# Design review: an antibody Fv against UPF0225 protein D779_2394

The starting design is an antibody Fv that sits on its target, UPF0225 protein D779_2394 from Pseudomonadota, mainly through its VH loops.

Target: MPEPCPCGSGRPYPECCQPHIEGAARPRTAEELMRSRYTAYATHAIAYLSHSWHPDTRPSDLTPDRDLKWIGLKILSTEAGGPDDETGWVAFVARYKIGGRAHRLRERSRFVRHEGRWVYLDGEIEERHR

Starting design: VH: QVQLQESGPGLVKPSETLSLTCTVSGFIDIFDRFHWVRQAPGKGLEWLGVIYVYIGTSYNTPFTSRLTISVDTSKNQFSLKLSSVTAADTAVYYCARQPSSSLVHWGQGTLVTVSS VL: EIVLTQSPDFQSVTPKEKVTITCRASQSISKQLHWYQQKPDQSPKLLIKHASELASGIPSRFSGSGSGTDFTLTINSLEAEDAATYYCQQTLSVLRTFGQGTKLEIK

Co-folded model of the target and the binder:
Amino acid sequence: MPEPCPCGSGRPYPECCQPHIEGAARPRTAEELMRSRYTAYATHAIAYLSHSWHPDTRPSDLTPDRDLKWIGLKILSTEAGGPDDETGWVAFVARYKIGGRAHRLRERSRFVRHEGRWVYLDGEIEERHR
Amino acid sequence: QVQLQESGPGLVKPSETLSLTCTVSGFIDIFDRFHWVRQAPGKGLEWLGVIYVYIGTSYNTPFTSRLTISVDTSKNQFSLKLSSVTAADTAVYYCARQPSSSLVHWGQGTLVTVSS
Amino acid sequence: EIVLTQSPDFQSVTPKEKVTITCRASQSISKQLHWYQQKPDQSPKLLIKHASELASGIPSRFSGSGSGTDFTLTINSLEAEDAATYYCQQTLSVLRTFGQGTKLEIK
């Protein structure tokens, strides 16, 4: 039985993010890229994270914490980022655990074309007051 | 609001390791980007590096062999260690937070003098 | 490395005048250029992000423009409190760089 995709799309993993992470198909939209990058974090697909990150903004030493566990994603909105666009924005809330405590990340991420493919460029983390 | 405060010794001897801590009054969360920037007396700003909390680091090229940036989220602190210092490392050291692509929140700065 | 060259290095200015500072990048950085103001003995303060977006709490007399390699910071009606050093910064590259600074002094 195929498991649901970690990105929360409601689709099975093999029909959602797995083809992107494994390189069988490119994300067609900024949202698809964003979902695939979330799933790559959740599944520890570091090579995909590096490949889908704009080379100018990617950390030189990309080593996500081994205790980091992603527990949910909700897409809030998109701006542009369609199949024919050159730039796109995706706002989302992601939930994660580290050190046994749950946390929320709210970000508006920017995506651009790099050599014809969507990549993550940068993002704005929304202010936290709790 | 996020507030940042540098702390550490103001005097370091040549060849030793400069250690500074930045205390954050707000949350430290994943993807938070914390930077160290320094300014030698009478000179411009020099970017040292950034930590993406729980994700990774990037260091300015001249410092890749001497610089370590780390975070301790249980203490709401991130740190700089700069090894093998010389008089050229005398500067005001700032920590800063990048909520997006620019440095919005800055500490007040702390002067570190490297002298015998 | 992306080098940012500011012009001028120093300018003596009169209140109420229009002041223009430029920043030129050694390669295209799109709009990933930010401006900071640093008053004597203070930390830098963000003025303009993404070439032209005014930061929160910054007076409207400040504006920015440009894309690619040529960028401009404009102060439309200078006030005495605007005497400071101004730095541009690029964030296109993971290796962030600052311009050398432009010092404005009041005549």

All structures and binding effects here come from prediction rather than measurement. Numbering is sequential along each chain; binder residues are marked VH or VL, and unmarked residues belong to the target.

VH Ile30, VH Phe31 and VH Ile55 cover a hydrophobic patch formed by Tyr41, Trp53, Leu68, Trp70, Tyr96 and Leu105. CDR-H2 pairs its backbone with the target's between Ser60 and Asp65. CDR-H3 lies against Glu124 and Ile125, and CDR-L3 meets Asp56 and Thr57. Each mutant is compared with the template, the best design so far.

## 1. VH Ile30

Tyrosine in place of VH Ile30 gives a predicted loss. The ring keeps isoleucine's contacts with Leu68, Trp70 and Tyr96 but misses Leu105, and nearby CDR-H1 packing on Arg128 and Arg130 disappears. Tyrosine is probably too bulky here.

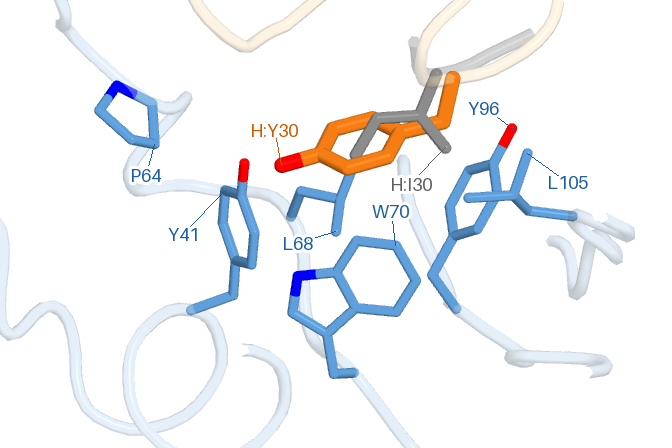
Tyrosine (orange) in place of VH Ile30 (gray), with target residues including Leu68, Trp70, Tyr96 and Leu105 (blue). Here and below, any dashes link polar atoms that lie close in one sampled model; the text counts only contacts that most of the models share.

## 2. VH Arg33 and VH Gly56

With asparagine in place of VH Arg33 and valine in place of VH Gly56, computed binding drops sharply. The template's arginine hydrogen-bonds to the Gly123 backbone, while its glycine grazes Pro59, Asp61 and Thr63. The mutant has no reliable pose, and the two effects cannot be separated.

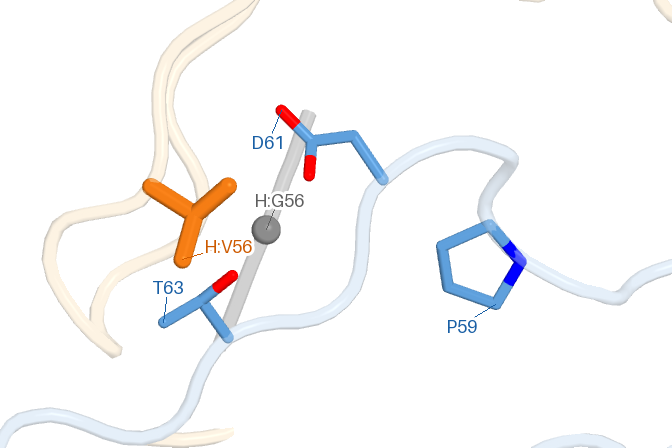
Valine in place of VH Gly56, beside Pro59, Asp61 and Thr63.

## 3. VH Phe31 and VH Ile55

Methionine in place of both VH Phe31 and VH Ile55 brings a large predicted loss. The original pair covers Tyr41, Trp53, Trp70 and Leu105. Flexible methionines may fill this patch less well, though the mutant's placement is too uncertain to tell.

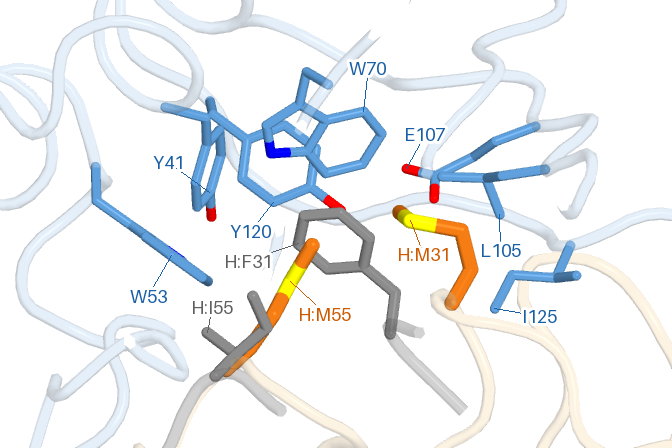
Methionines in place of VH Phe31 and VH Ile55, overlaid on the template's pose near Tyr41, Trp53 and Trp70.

## 4. VH Gly56 and VH Ser100

Valine in place of VH Gly56, now with asparagine in place of VH Ser100, sends computed binding far down. The serine rests against Glu124 in the template; the mutant cannot be placed with confidence. Suspicion falls on the valine, shared with mutant 2.

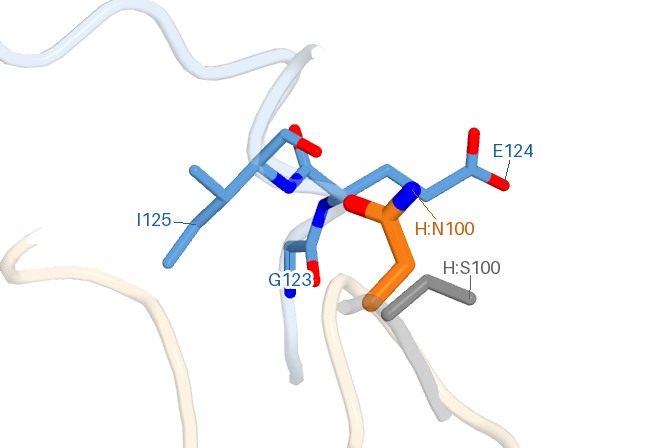
Asparagine in place of VH Ser100, overlaid on the template's pose near Glu124.

## 5. VH Gly56 and VH Ser101

This mutant has serine in place of VH Gly56 and alanine in place of VH Ser101, and the predicted loss is large. No dependable pose emerges. Since VH Ser101 only brushes Asp122, even a small side chain at VH position 56 may disturb CDR-H2.

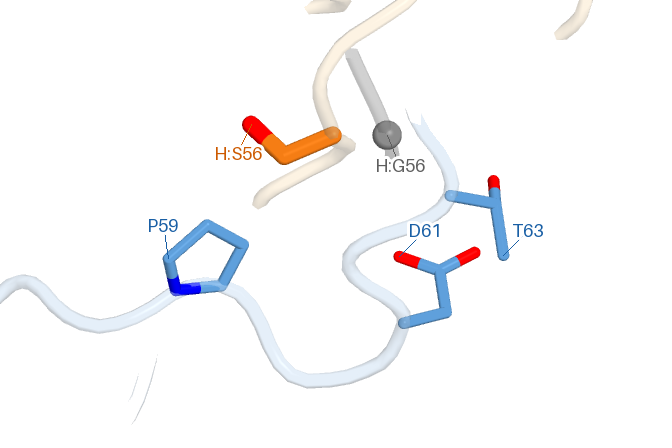
Serine in place of VH Gly56, beside Pro59, Asp61 and Thr63.

## 6. VH Gly56 and VL Val94

Asparagine in place of VH Gly56 and alanine in place of VL Val94 take computed binding steeply down. The template's valine pairs backbones with Asp56 and leans on Thr57, whereas the mutant's pose is unresolved. Alanine may lose packing, but replacing the glycine is the recurring factor.

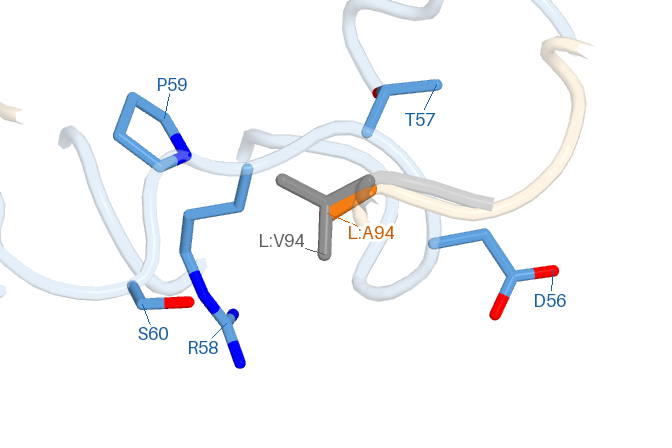
Alanine in place of VL Val94, overlaid on the template's pose near Asp56 and Thr57.

## 7. VH Ile55 and VH Arg97

Methionine in place of VH Ile55 with leucine in place of VH Arg97 produces a heavy predicted loss. Leucine removes a positive charge near Arg128, which should help, yet no trustworthy pose results. As in mutant 3, Tyr41 and Trp53 may need isoleucine's branched shape.

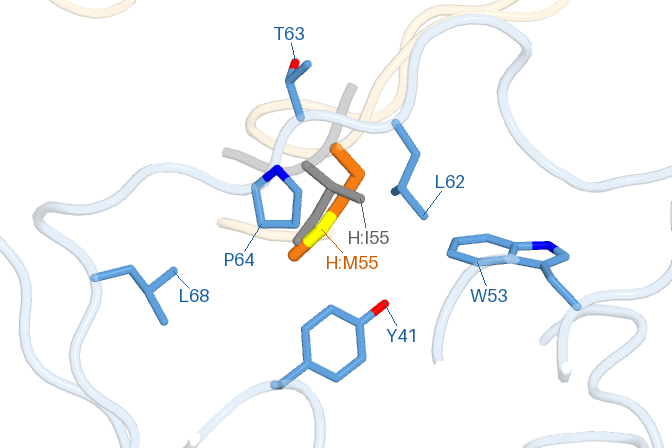
Methionine in place of VH Ile55, near Tyr41, Trp53 and Thr63.

## 8. VH Thr57

With aspartate in place of VH Thr57, computed binding goes far down. Threonine's backbone bonds to those of Ser60 and Asp61, while the mutant finds no convincing pose. Repulsion from Asp61 plausibly upsets this pairing.

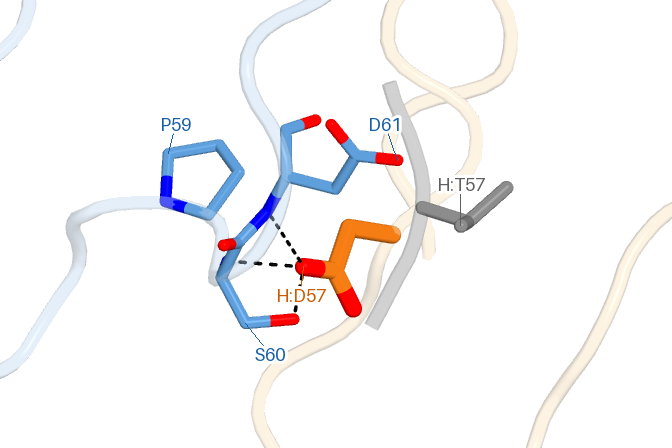
Aspartate in place of VH Thr57, beside Pro59, Ser60 and Asp61.

## 9. VL Leu92

Lysine in place of VL Leu92 yields a predicted gain and enters the template. Leucine hardly reaches Asp56 and Thr57, but lysine forms a salt bridge with Asp56. That apparently outweighs losing VH Asp29's packing on Arg128 and VH Pro99's backbone bond to Ile125.

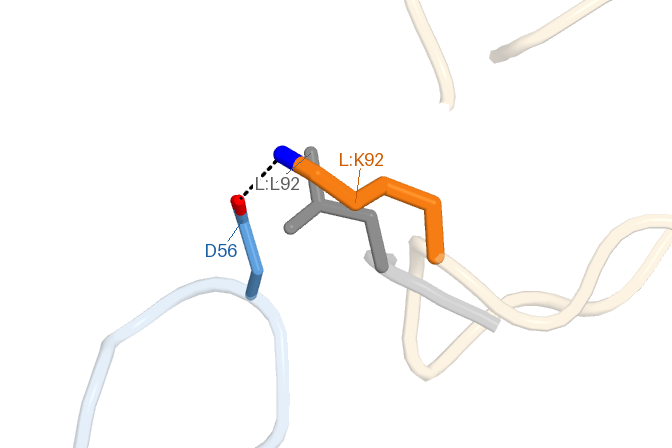
Lysine in place of VL Leu92, beside Asp56.

## 10. VH Asp29

With glutamine in place of VH Asp29, computed binding goes up, and the mutation is kept. In the template, aspartate hydrogen-bonds to Tyr96 and salt-bridges Arg130; glutamine merely skims Tyr96, Arg104, Ile125, Glu126 and Arg128. These contacts do not explain the gain.

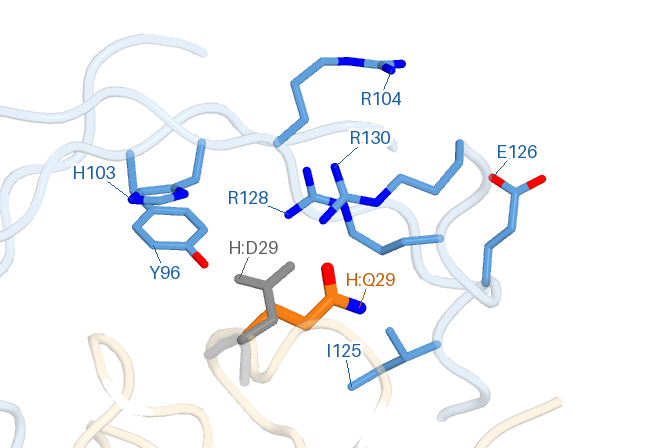
Glutamine in place of VH Asp29, near Tyr96, Glu126, Arg128 and Arg130.

## 11. VH Ser100

Aspartate in place of VH Ser100 leaves computed binding about level, so serine stays. Serine's packing against Glu124 gives way to no lasting contact, suggesting that it contributes little.

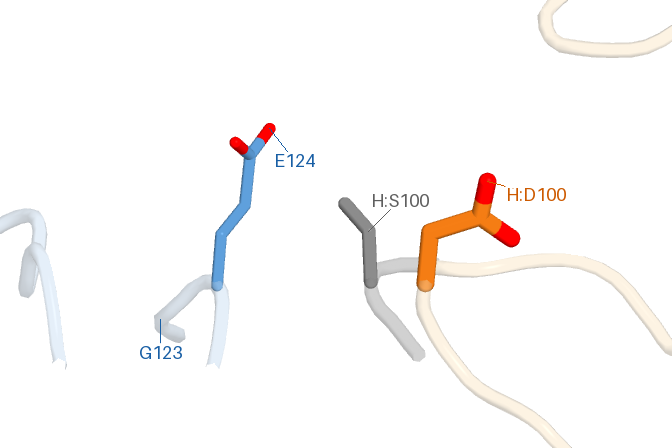
Aspartate in place of VH Ser100, near Gly123 and Glu124.

## 12. VH Arg33

Tyrosine in place of VH Arg33 is a predicted loss. Arginine's hydrogen bond to the Gly123 backbone goes unreplaced, perhaps because the rigid ring cannot follow arginine's path. VH Phe27 also leaves Arg128, and VH Tyr52 loses its bond to Thr57.

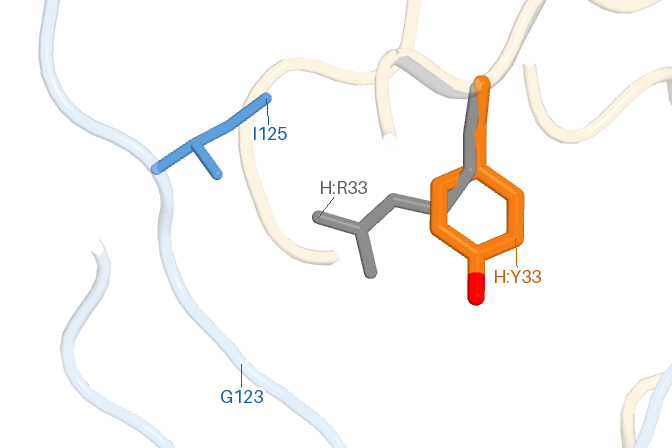
Tyrosine in place of VH Arg33, near Gly123 and Ile125.

## 13. VH Pro99 and VL Ser93

Arginine in place of VH Pro99 and isoleucine in place of VL Ser93 raise computed binding, and both join the template. The old residues make only glancing contact. Now arginine salt-bridges Glu127 and isoleucine lies against Asp56; either could supply the gain.

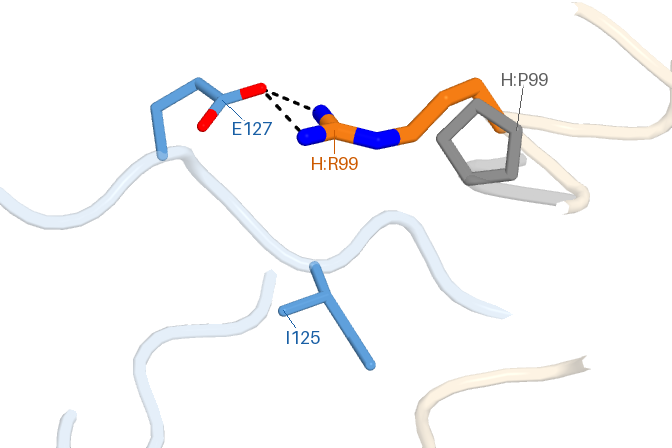
Arginine in place of VH Pro99, near Ile125 and Glu127.

## 14. VH Ile30 and VH Tyr52

Proline in place of VH Ile30 and phenylalanine in place of VH Tyr52 give a predicted gain and are carried forward. Proline keeps the packing on Leu68, Trp70 and Tyr96, but gives up the backbone bond to Tyr96 and the contact with Leu105, which VH Gln29 takes over. Phenylalanine stays on Pro59 and trades the hydrogen bond to Thr57 for packing on Trp53. VH Tyr54 also reaches Leu68. A closer hydrophobic fit seems likely, though neither mutation is tested alone.

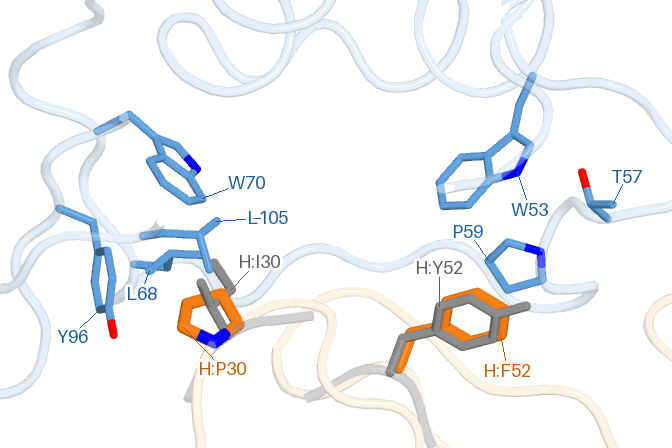
Proline in place of VH Ile30 and phenylalanine in place of VH Tyr52, near Trp53, Pro59, Trp70 and Tyr96.

## 15. VH Thr57

Lysine in place of VH Thr57 makes little predicted difference, and threonine remains. The backbone bonds to Ser60 and Asp61 persist. Read alongside mutant 8, this suggests a position that works through its backbone and accepts a positive charge more readily than a negative one.

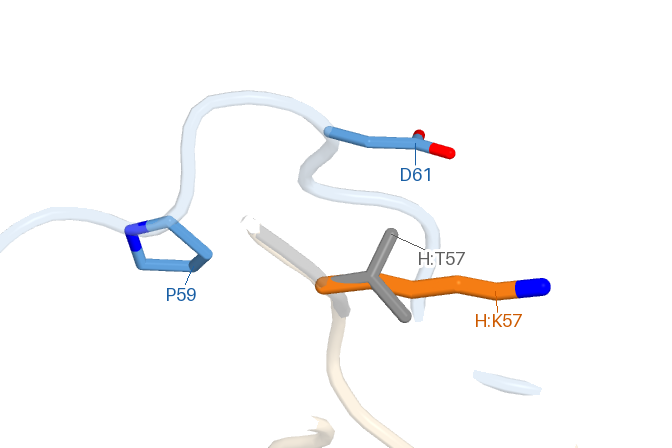
Lysine in place of VH Thr57, beside Pro59 and Asp61.

## 16. VH Phe31 and VH Tyr54

With methionine in place of VH Phe31 and valine in place of VH Tyr54, computed binding goes down. Methionine retains phenylalanine's partners and adds Glu107. Valine holds Asp65 but falls short of Leu68 and Ile98, and packing shifts elsewhere. Losing either aromatic ring could be responsible.

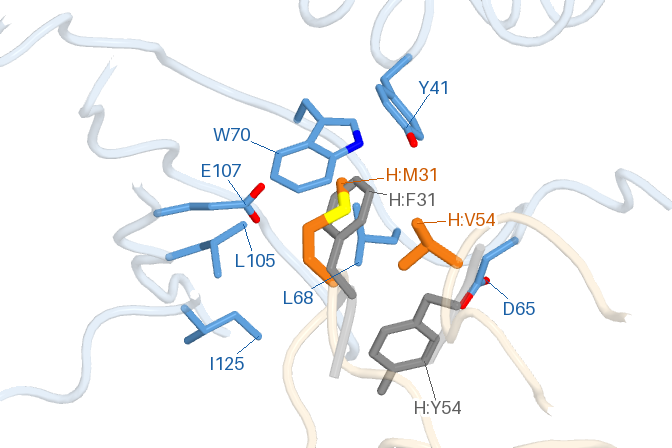
Methionine in place of VH Phe31 and valine in place of VH Tyr54, near Tyr41, Asp65, Leu68 and Trp70.

## 17. VH Arg33

Phenylalanine in place of VH Arg33 lowers computed binding. In this template arginine hydrogen-bonds to Tyr120, whereas phenylalanine makes no stable contact. As with tyrosine, a ring seems a poor substitute for a long, flexible hydrogen-bond donor.

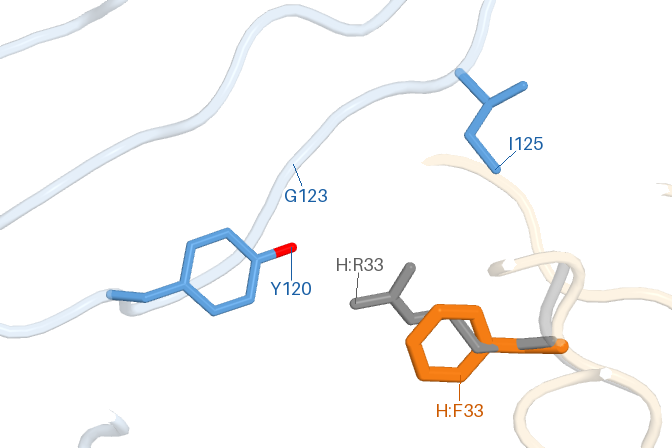
Phenylalanine in place of VH Arg33, near Tyr120, Gly123 and Ile125.

## The final design

Mutant 14 is the best overall, with a confidently modelled interface and a large predicted gain over the start. It carries VH Gln29, VH Pro30, VH Phe52, VH Arg99, VL Lys92 and VL Ile93.

Final design: VH: QVQLQESGPGLVKPSETLSLTCTVSGFIQPFDRFHWVRQAPGKGLEWLGVIFVYIGTSYNTPFTSRLTISVDTSKNQFSLKLSSVTAADTAVYYCARQRSSSLVHWGQGTLVTVSS VL: EIVLTQSPDFQSVTPKEKVTITCRASQSISKQLHWYQQKPDQSPKLLIKHASELASGIPSRFSGSGSGTDFTLTINSLEAEDAATYYCQQTKIVLRTFGQGTKLEIK

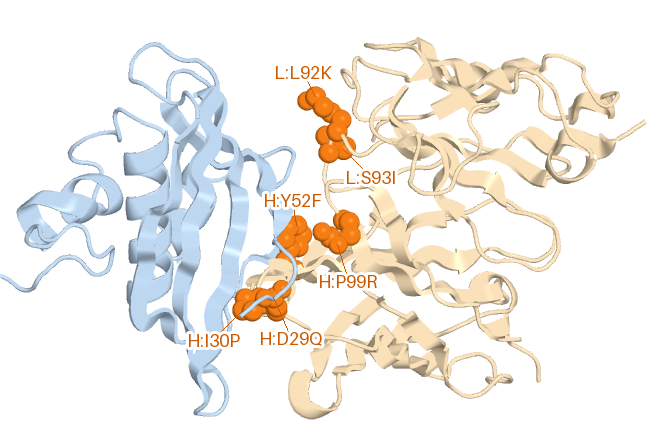
The final complex, with the target pale blue, the binder pale orange and the changed side chains as orange spheres.

## What this target wants

The predictions favor a hydrophobic core: compact VH Pro30, aromatic VH Phe31, VH Phe52 and VH Tyr54, and branched VH Ile55. They favor preserving the backbone pairing of CDR-H2 and VL Val94, and keeping VH Gly56, although its replacements all come with a second mutation.

Around this core they favor positive side chains facing acidic ones, with VL Lys92 at Asp56 and VH Arg99 at Glu124 and Glu127. VH Arg33 supplies a hydrogen bond, VL Ile93 adds packing, and neutral VH Gln29 is preferred to aspartate.

In VH, the predictions argue against tyrosine at position 30, aromatic rings at 33 and aspartate at 57. On the evidence of double mutants, they also discourage methionine at 55, side chains at 56, and removing the rings at 31 and 54 together.